Interviewer: The binder covers a patch of loops and short helices on a TlpA family protein disulfide reductase.

The target sequence is: MKLRHAAVALGLTALLACKAPAARTGIGAAAPELSGTTLTGDTVALSSFRGEPVLLNLWATWCAPCRRETPYLQTLHERYGREGLRVVGVTVDTRGSASDVRAFIDEFGVTYTILHDPDMVSMDRLSVLGLPATFLVDRDGVIRHVVTGPLVEGDRAFDAALRAVLE

The starting binder is: GNFREGMENFKKLFEKYMSNPEYSDEDIDAGINMLIEEQRFYKEEGLLTPERREIFLELYEDLLEKFPPAKEKLEEAIEELR

Co-folded model of the target and the binder:
């Protein structure tokens, strides 16, 4: 059922059971093609981080639980950035909200990458219907963990997955 | 303000998922669970203003009409807001 790096694994675990591909955007699937713009207007594609583990966070300035988790995201950026982690926050604030996004960044002292996605393409392609959501993407661009809702410091499953993508 | 506009955009995304056979009922159900947990966060933190309460109710009533598989959890969520 799940596609593997080595096509050699084909035919072993298919429980057949066949239905449409189930892992389009879930754990074990390639992260979809995504892009957004920086606050300075540069277009950045998620694929430009291939080779680096990525913490991809979907958020908005009006999202209260997003506000709650932001200090922890900044902590992860500062702690694990030296180990190669790329923290990327994708805001789905509407077009014309750049001043609100800048105010949020200034309030929380955010220094990780922020991309603006005003058309909510990221939520659509990641099959996410709420905020916040966090995806751990390994160096090969494969989704290894998903947290829906705010990250909580001390989440053991998240911590283990973060360590794994950093290896 | 931005909260109402954001939730209207969520409503449109739910409608897209419900009209597109590529998205499973499980995807929609998971999204409804996220929405309910988000509302509970607002309530627990004392951030559930009358306007925000009304916006959540509007979205829940719309989903209740459009997505029968989540009827019981949506009815429970509506009751929690009352």
């Amino acid at each position: 059922m799940k596609l593997r790096h080595a096509a050699v694994a084909l035919g072993l675990t298919a429980l057949l059971a066949c239905k449409a591909p189930a892992a389009r955007t879930g754990i074990g699937a390639a992260a979809p093609e995504l892009s957004g713009t920086t606050l300075t207007g540069d277009t950045v594609a998620l694929s430009s981080f291939r080779g680096e583990p990525v913490l991809l966070n979907l958020w908005a300035t009006w999202c209260a639980p997003c506000r709650r988790e932001t200090p922890y995201l900044q902590t992860l950026h500062e702690r694990y950035g030296r180990e190669g982690l790329r923290v990327v926050g994708v805001t789905v604030d509407t077009r014309g909200s750049a001043s609100d996004v800048r105010a949020f960044i200034d309030e929380f002292g955010v220094t990780y990458t922020i991309l603006h996605d005003p058309d909510m393409v990221s939520m659509d392609r990641l099959s996410v219907l709420g905020l916040p959501a966090t995806f751990l993407v390994d160096r090969d661009g494969v989704i290894r963990h998903v947290v829906t809702g705010p990250l909580v410091e001390g989440d053991r499953a998240f911590d283990a997955a973060l360590r794994a993508v950093l290896e | 303000g931005n909260f109402r506009e954001g939730m209207e955009n969520f409503k449109k995304l739910f409608e897209k998922y419900m009209s597109n056979p590529e998205y499973s009922d499980e995807d929609i159900d998971a999204g409804i669970n996220m929405l309910i947990e988000e509302q509970r966060f607002y309530k627990e933190e004392g951030l559930l203003t009358p306007e925000r309460r009304e916006i959540f109710l509007e979205l829940y009533e719309d989903l209740l009409e459009k997505f029968p598989p989540a009827k019981e959890k949506l009815e429970e969520a509506i009751e929690e807001l009352r």

How do they meet?

Designer: The binder's first helix lies across target W62, M120 and L129, while its second reaches A64, P65 and R68. Apart from target R24, residues I number below 60 are the binder's, and higher ones are the target's. All structures and effects on binding are computed by a structure prediction model, not measured.

Interviewer: What happens with G6A+Y42R?

Designer: Binder G6 grazes W62, while Y42 rests on A64 and P65 and hydrogen-bonds to the W62 and A64 backbones. The calculation strongly disfavors the pair. No reliable pose emerges, so contacts cannot explain why.

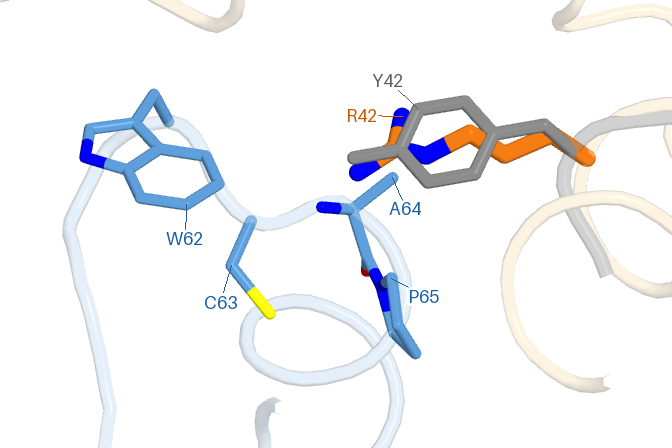
Y42R is overlaid on the template's pose near target W62, A64 and P65, with the old side chain gray, the new orange and the target blue. Only one of the repeated predictions is pictured each time, with dashes for its possible hydrogen bonds; only those that persist from model to model count as bonds in the text.

Interviewer: And N2D+K16F?

Designer: In the first helix, N2 touches W62 and hydrogen-bonds to D100, and K16 forms a salt bridge with D124. This trial is strongly disfavored. Both replacements make only glancing contact. The lost polar bonds may matter on this template, but neither mutation can be blamed alone.

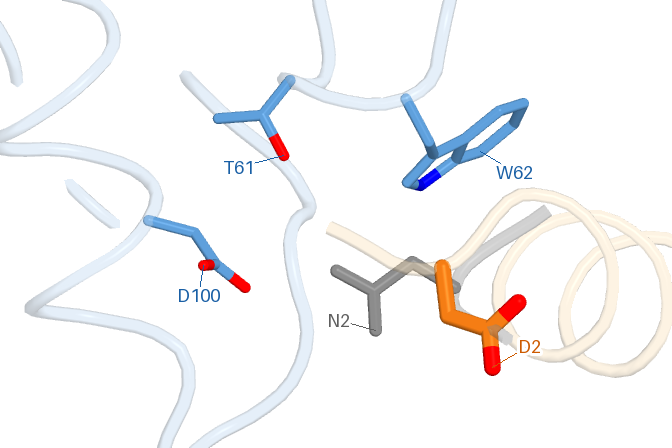
N2D is shown with target T61, W62 and D100.

Interviewer: What about E5L+G6M?

Designer: Binder E5 rests on T94, and G6 sits at the edge of W62. The calculation comes down heavily against them. M6 reaches W62, but N2 and F3 lose it, and L5 finds no steady partner. Methionine may crowd its neighbors off the ring.

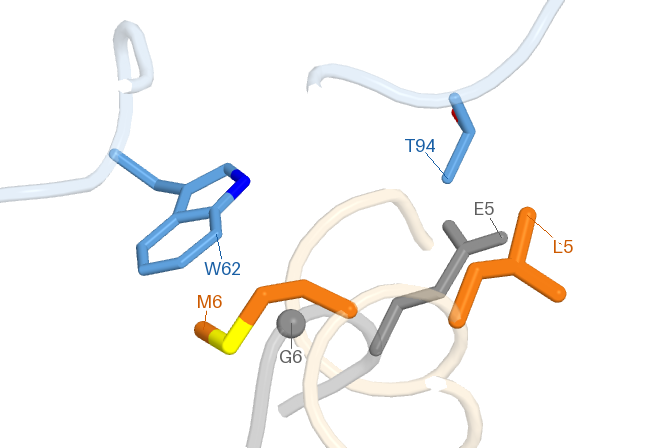
E5L+G6M appears beside target W62 and T94.

Interviewer: How does F14I+E38Q fare?

Designer: Binder F14 lies against L129, and E38, in the second helix, skims W62, C63, P65 and L131. The pair is strongly disfavored. Q38 gains a hydrogen bond to the A64 backbone, but I14 hardly reaches L129, and F10 leaves M120. Looser packing along the first helix may outweigh the gain.

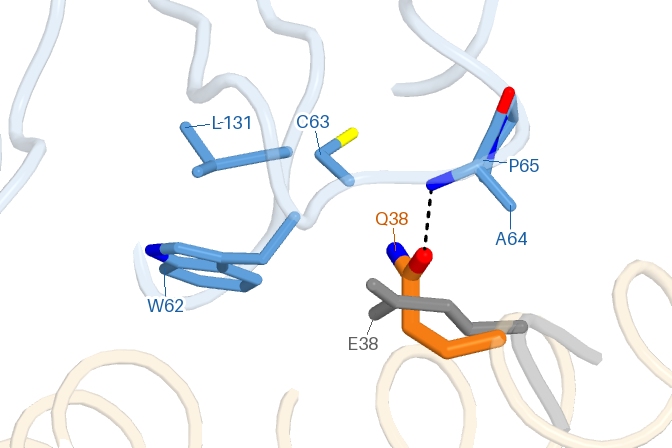
E38Q is shown near target C63, A64 and P65, with the old binder overlaid on the new pose.

Interviewer: What does G6S+D27T do?

Designer: G6 only brushes W62, and D27, in the second helix, forms a salt bridge with target R24. The calculation favors this pair, which becomes the template. S6 lies against W62 and hydrogen-bonds to it, while T27 trades the bridge for contact with S127 and L129. A small hydroxyl-bearing side chain plausibly fits each spot, though their contributions cannot be separated.

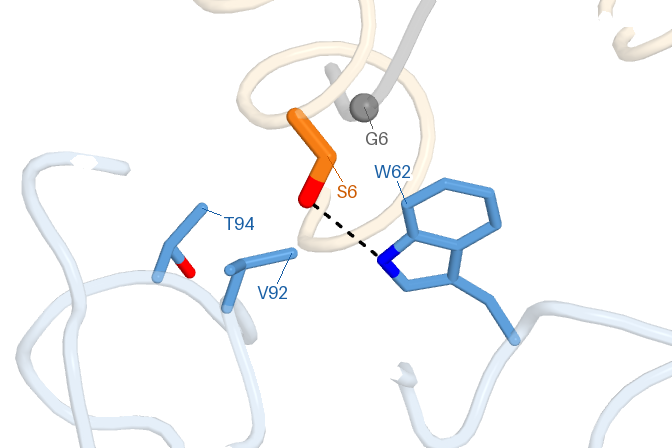
G6S appears with target W62, V92 and T94.

Interviewer: And N2D+F41V?

Designer: Binder N2 now hydrogen-bonds to T61, D93, T94 and S97, and F41 covers A64, P65 and R68. The calculation is indifferent, so the template stays. D2 loses those bonds, V41 keeps the same partners, and binder E38 and E44 gain contacts that may compensate.

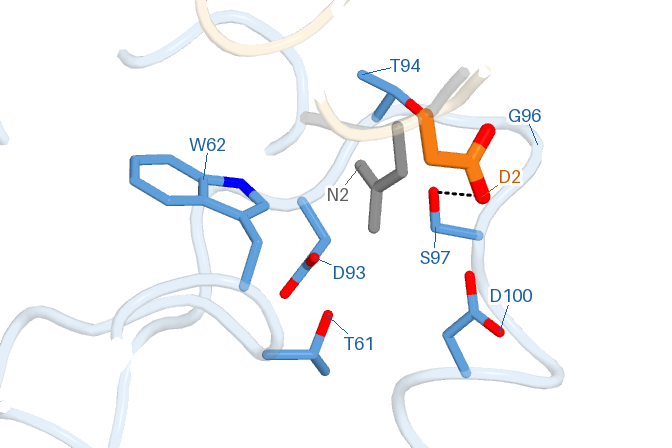
N2D is drawn among target T61, D93, T94 and S97.

Interviewer: What comes of T27N+E38Y?

Designer: T27 sits against S127 and L129, while E38 lightly touches the W62 region. This combination is strongly disfavored. Y38 contacts W62 and P65 and bonds to the L131 backbone, but N27 nearly loses L129, and binder F10 leaves G130 and L131. The bulky tyrosine may disturb neighboring packing.

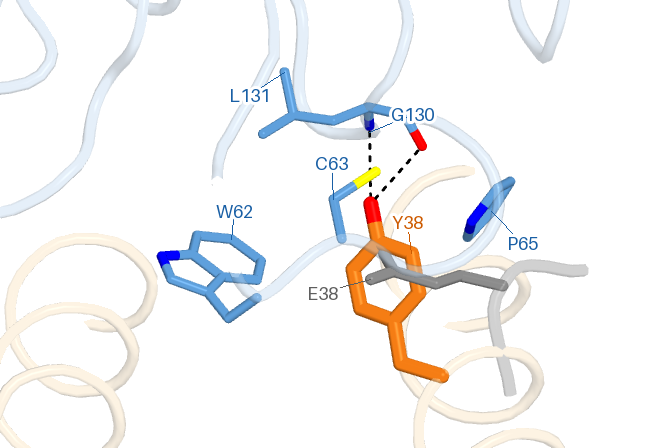
E38Y is shown beside target W62, P65 and L131.

Interviewer: How about N9M+Y17R?

Designer: In the first helix, N9 touches M120, while Y17 hydrogen-bonds to D124 and leans on L129. The calculation disfavors them by a wide margin. M9 adds contact with D119 and R17 forms a salt bridge with D124, yet binder F10 and L13 both lose L129. The new charge pair perhaps cannot replace that hydrophobic cover.

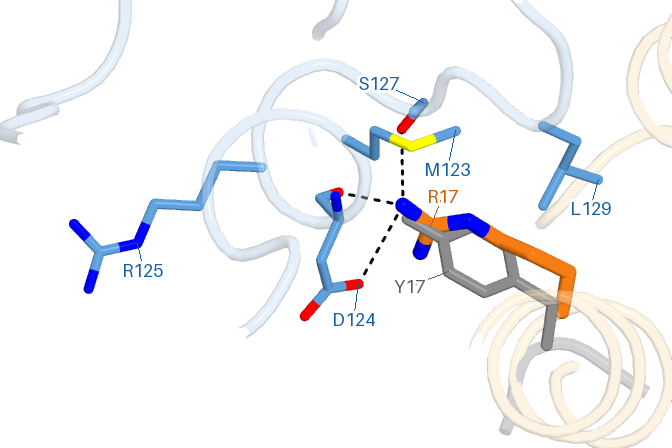
Y17R appears with target D124, S127 and L129.

Interviewer: And M34S+E45D?

Designer: In the second helix, M34 spans V128, G130, L131 and T148, and E45 pairs with R68. This trial is favored, and both mutations carry forward. S34 touches G130 and hydrogen-bonds to the L131 backbone, while D45 keeps the salt bridge. Binder E38 now settles against W62 and C63 and bonds to the A64 backbone, suggesting that shorter side chains let the helix seat differently.

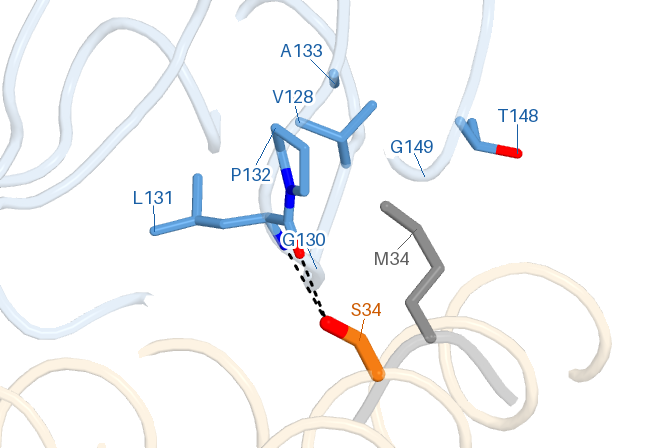
M34S is drawn near target V128, G130, L131 and T148.

Interviewer: What happens with F41M+Y42Q?

Designer: F41 covers A64, P65 and R68, while Y42 touches A64 and bonds to the W62 backbone. Favored by the calculation, this becomes the template. M41 keeps the same partners and Q42 keeps the backbone bond, though S34 loses its bond to L131. Neither ring seems necessary, but the contacts do not explain the gain.

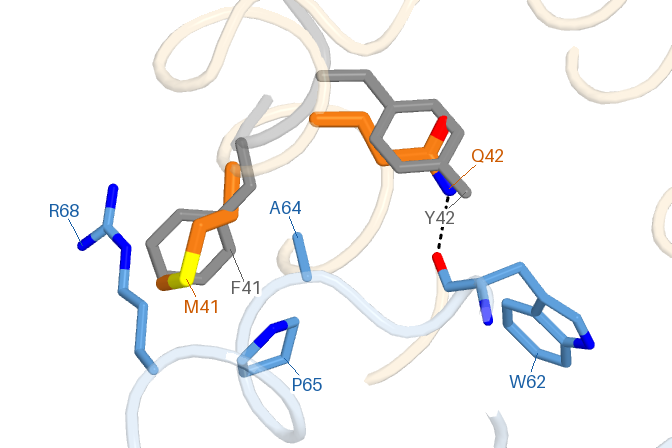
F41M+Y42Q is shown against target W62, A64, P65 and R68.

Interviewer: What about L13Q+R52Q?

Designer: Binder L13 lies on D124 and L129, and R52, in the third helix, grazes W62. The pair is disfavored. Q13 shifts to M120, Q52 has no steady contact, and K16 and Y17 each lose an interaction with D124. A polar residue at 13 probably suits L129 less well.

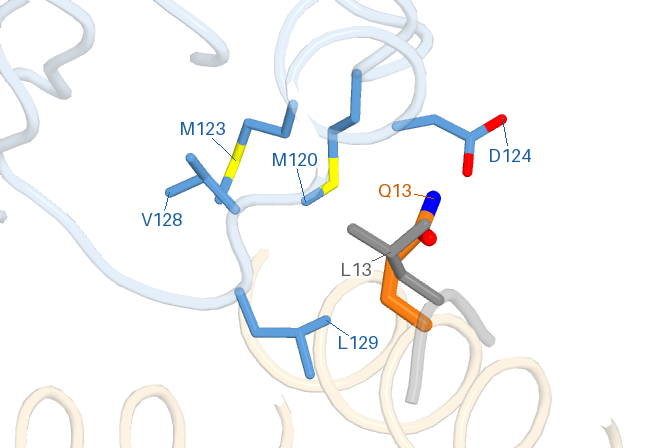
L13Q appears among target M120, D124 and L129.

Interviewer: And K16M+E38K?

Designer: K16 pairs with D124, while E38 nestles against W62, C63 and A64. The calculation strongly disfavors this trial and gives no dependable pose. Lysine could not accept a backbone hydrogen bond from A64 as glutamate can, but that explanation is conjecture.

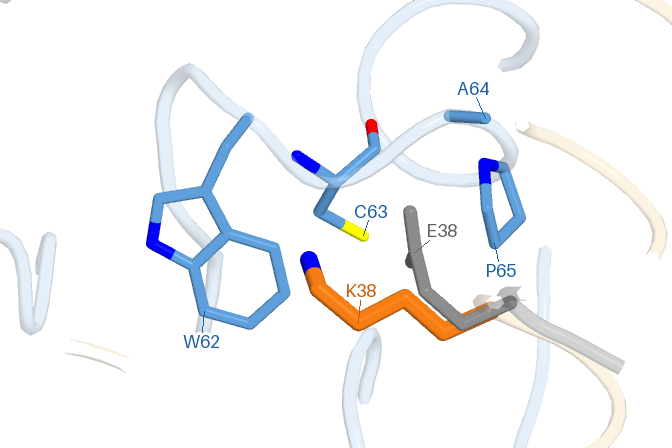
E38K is overlaid on the template's pose beside target W62, C63 and A64.

Interviewer: How does N2T+F10W fare?

Designer: N2 bonds to T61, D93, T94, S97 and D100, and F10 contacts W62, M120, M123 and L131. The result is about level, leaving the template unchanged. T2 only brushes T94, while W10 touches W62, M120 and L129 and bonds to the L129 backbone. New hydrogen bonds, including ones from binder G1, E5 and N9, may offset those lost.

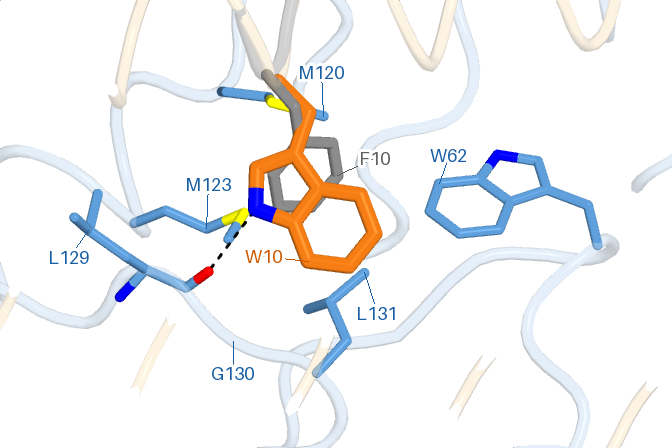
F10W is shown with target W62, M120 and L129.

Interviewer: What does N2Y+L47F do?

Designer: N2 holds that same polar network, and L47, in a binder loop, skims A64 and R67. The pair is neither favored nor disfavored, and is not kept. Y2 rests on G96 and S97, perhaps replacing bonds with packing, while F47 scarcely meets R67.

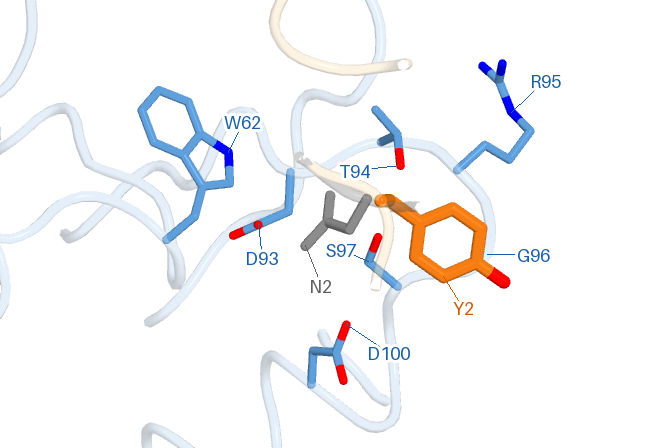
N2Y appears near target T94, G96 and S97.

Interviewer: And E15D+K16F?

Designer: Binder E15 has no steady partner, and K16 bridges to D124. The calculation shows no real preference, so the template stands. D15 stays free and F16 merely grazes D124, suggesting that this salt bridge is dispensable here.

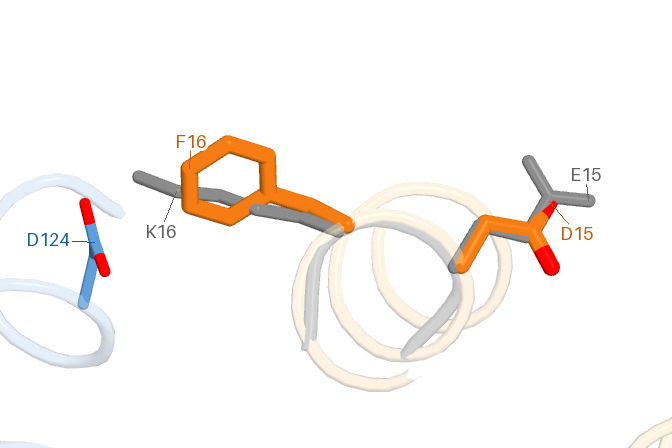
E15D+K16F is drawn with target D124.

Interviewer: What about E44K+L47A?

Designer: Binder E44 forms a salt bridge with R68, and L47 lightly touches A64 and R67. The outcome is essentially unchanged, and neither mutation is kept. K44 puts a positive charge near R68, and A47 has no steady contact. Binder D45 may be enough to partner that arginine.

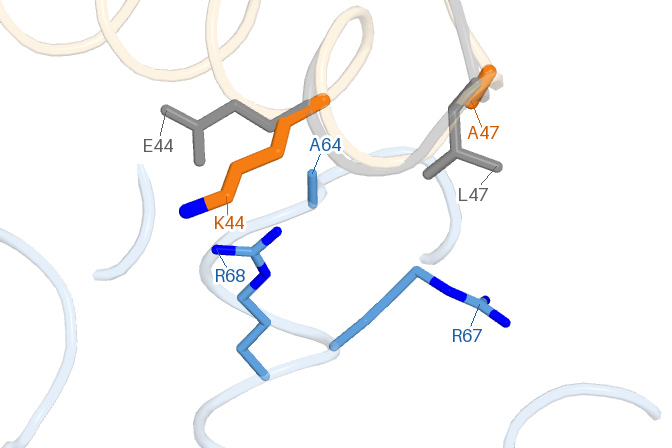
E44K+L47A is shown beside target A64, R67 and R68.

Interviewer: Which design comes out best overall?

Designer: The one carrying G6S+D27T+M34S+F41M+Y42Q+E45D. The calculation strongly favors it over the start, and its interface is confidently predicted.

Its sequence is: GNFRESMENFKKLFEKYMSNPEYSDETIDAGINSLIEEQRMQKEDGLLTPERREIFLELYEDLLEKFPPAKEKLEEAIEELR

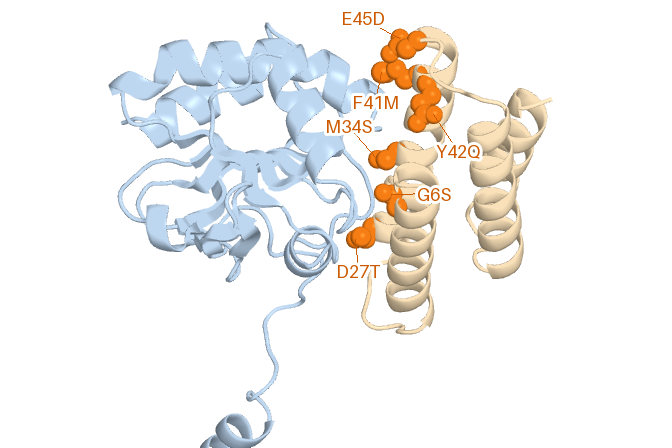
The final complex has the target in pale blue, the binder in pale orange and side chains that differ from the start as orange spheres.

Interviewer: What does this target want from a binder?

Designer: The predictions favor hydrophobic cover over target W62, M120 and L129, supplied by an aromatic residue at binder position 10 together with L13, F14 and Y17. They favor small polar side chains at 6, 27 and 34, with S6 bonding to W62. Along the second helix, they favor E38 and Q42 bonding to the target backbone, a nonpolar residue at 41 over A64 and P65, and an acid near R68.

Binder positions 2, 15, 16, 44 and 47 look more forgiving on the later templates. The predictions argue against bulk at 6, replacing E38, arginine at 42 and uncovering L129. Because the mutations all come in pairs, each of these preferences remains an inference.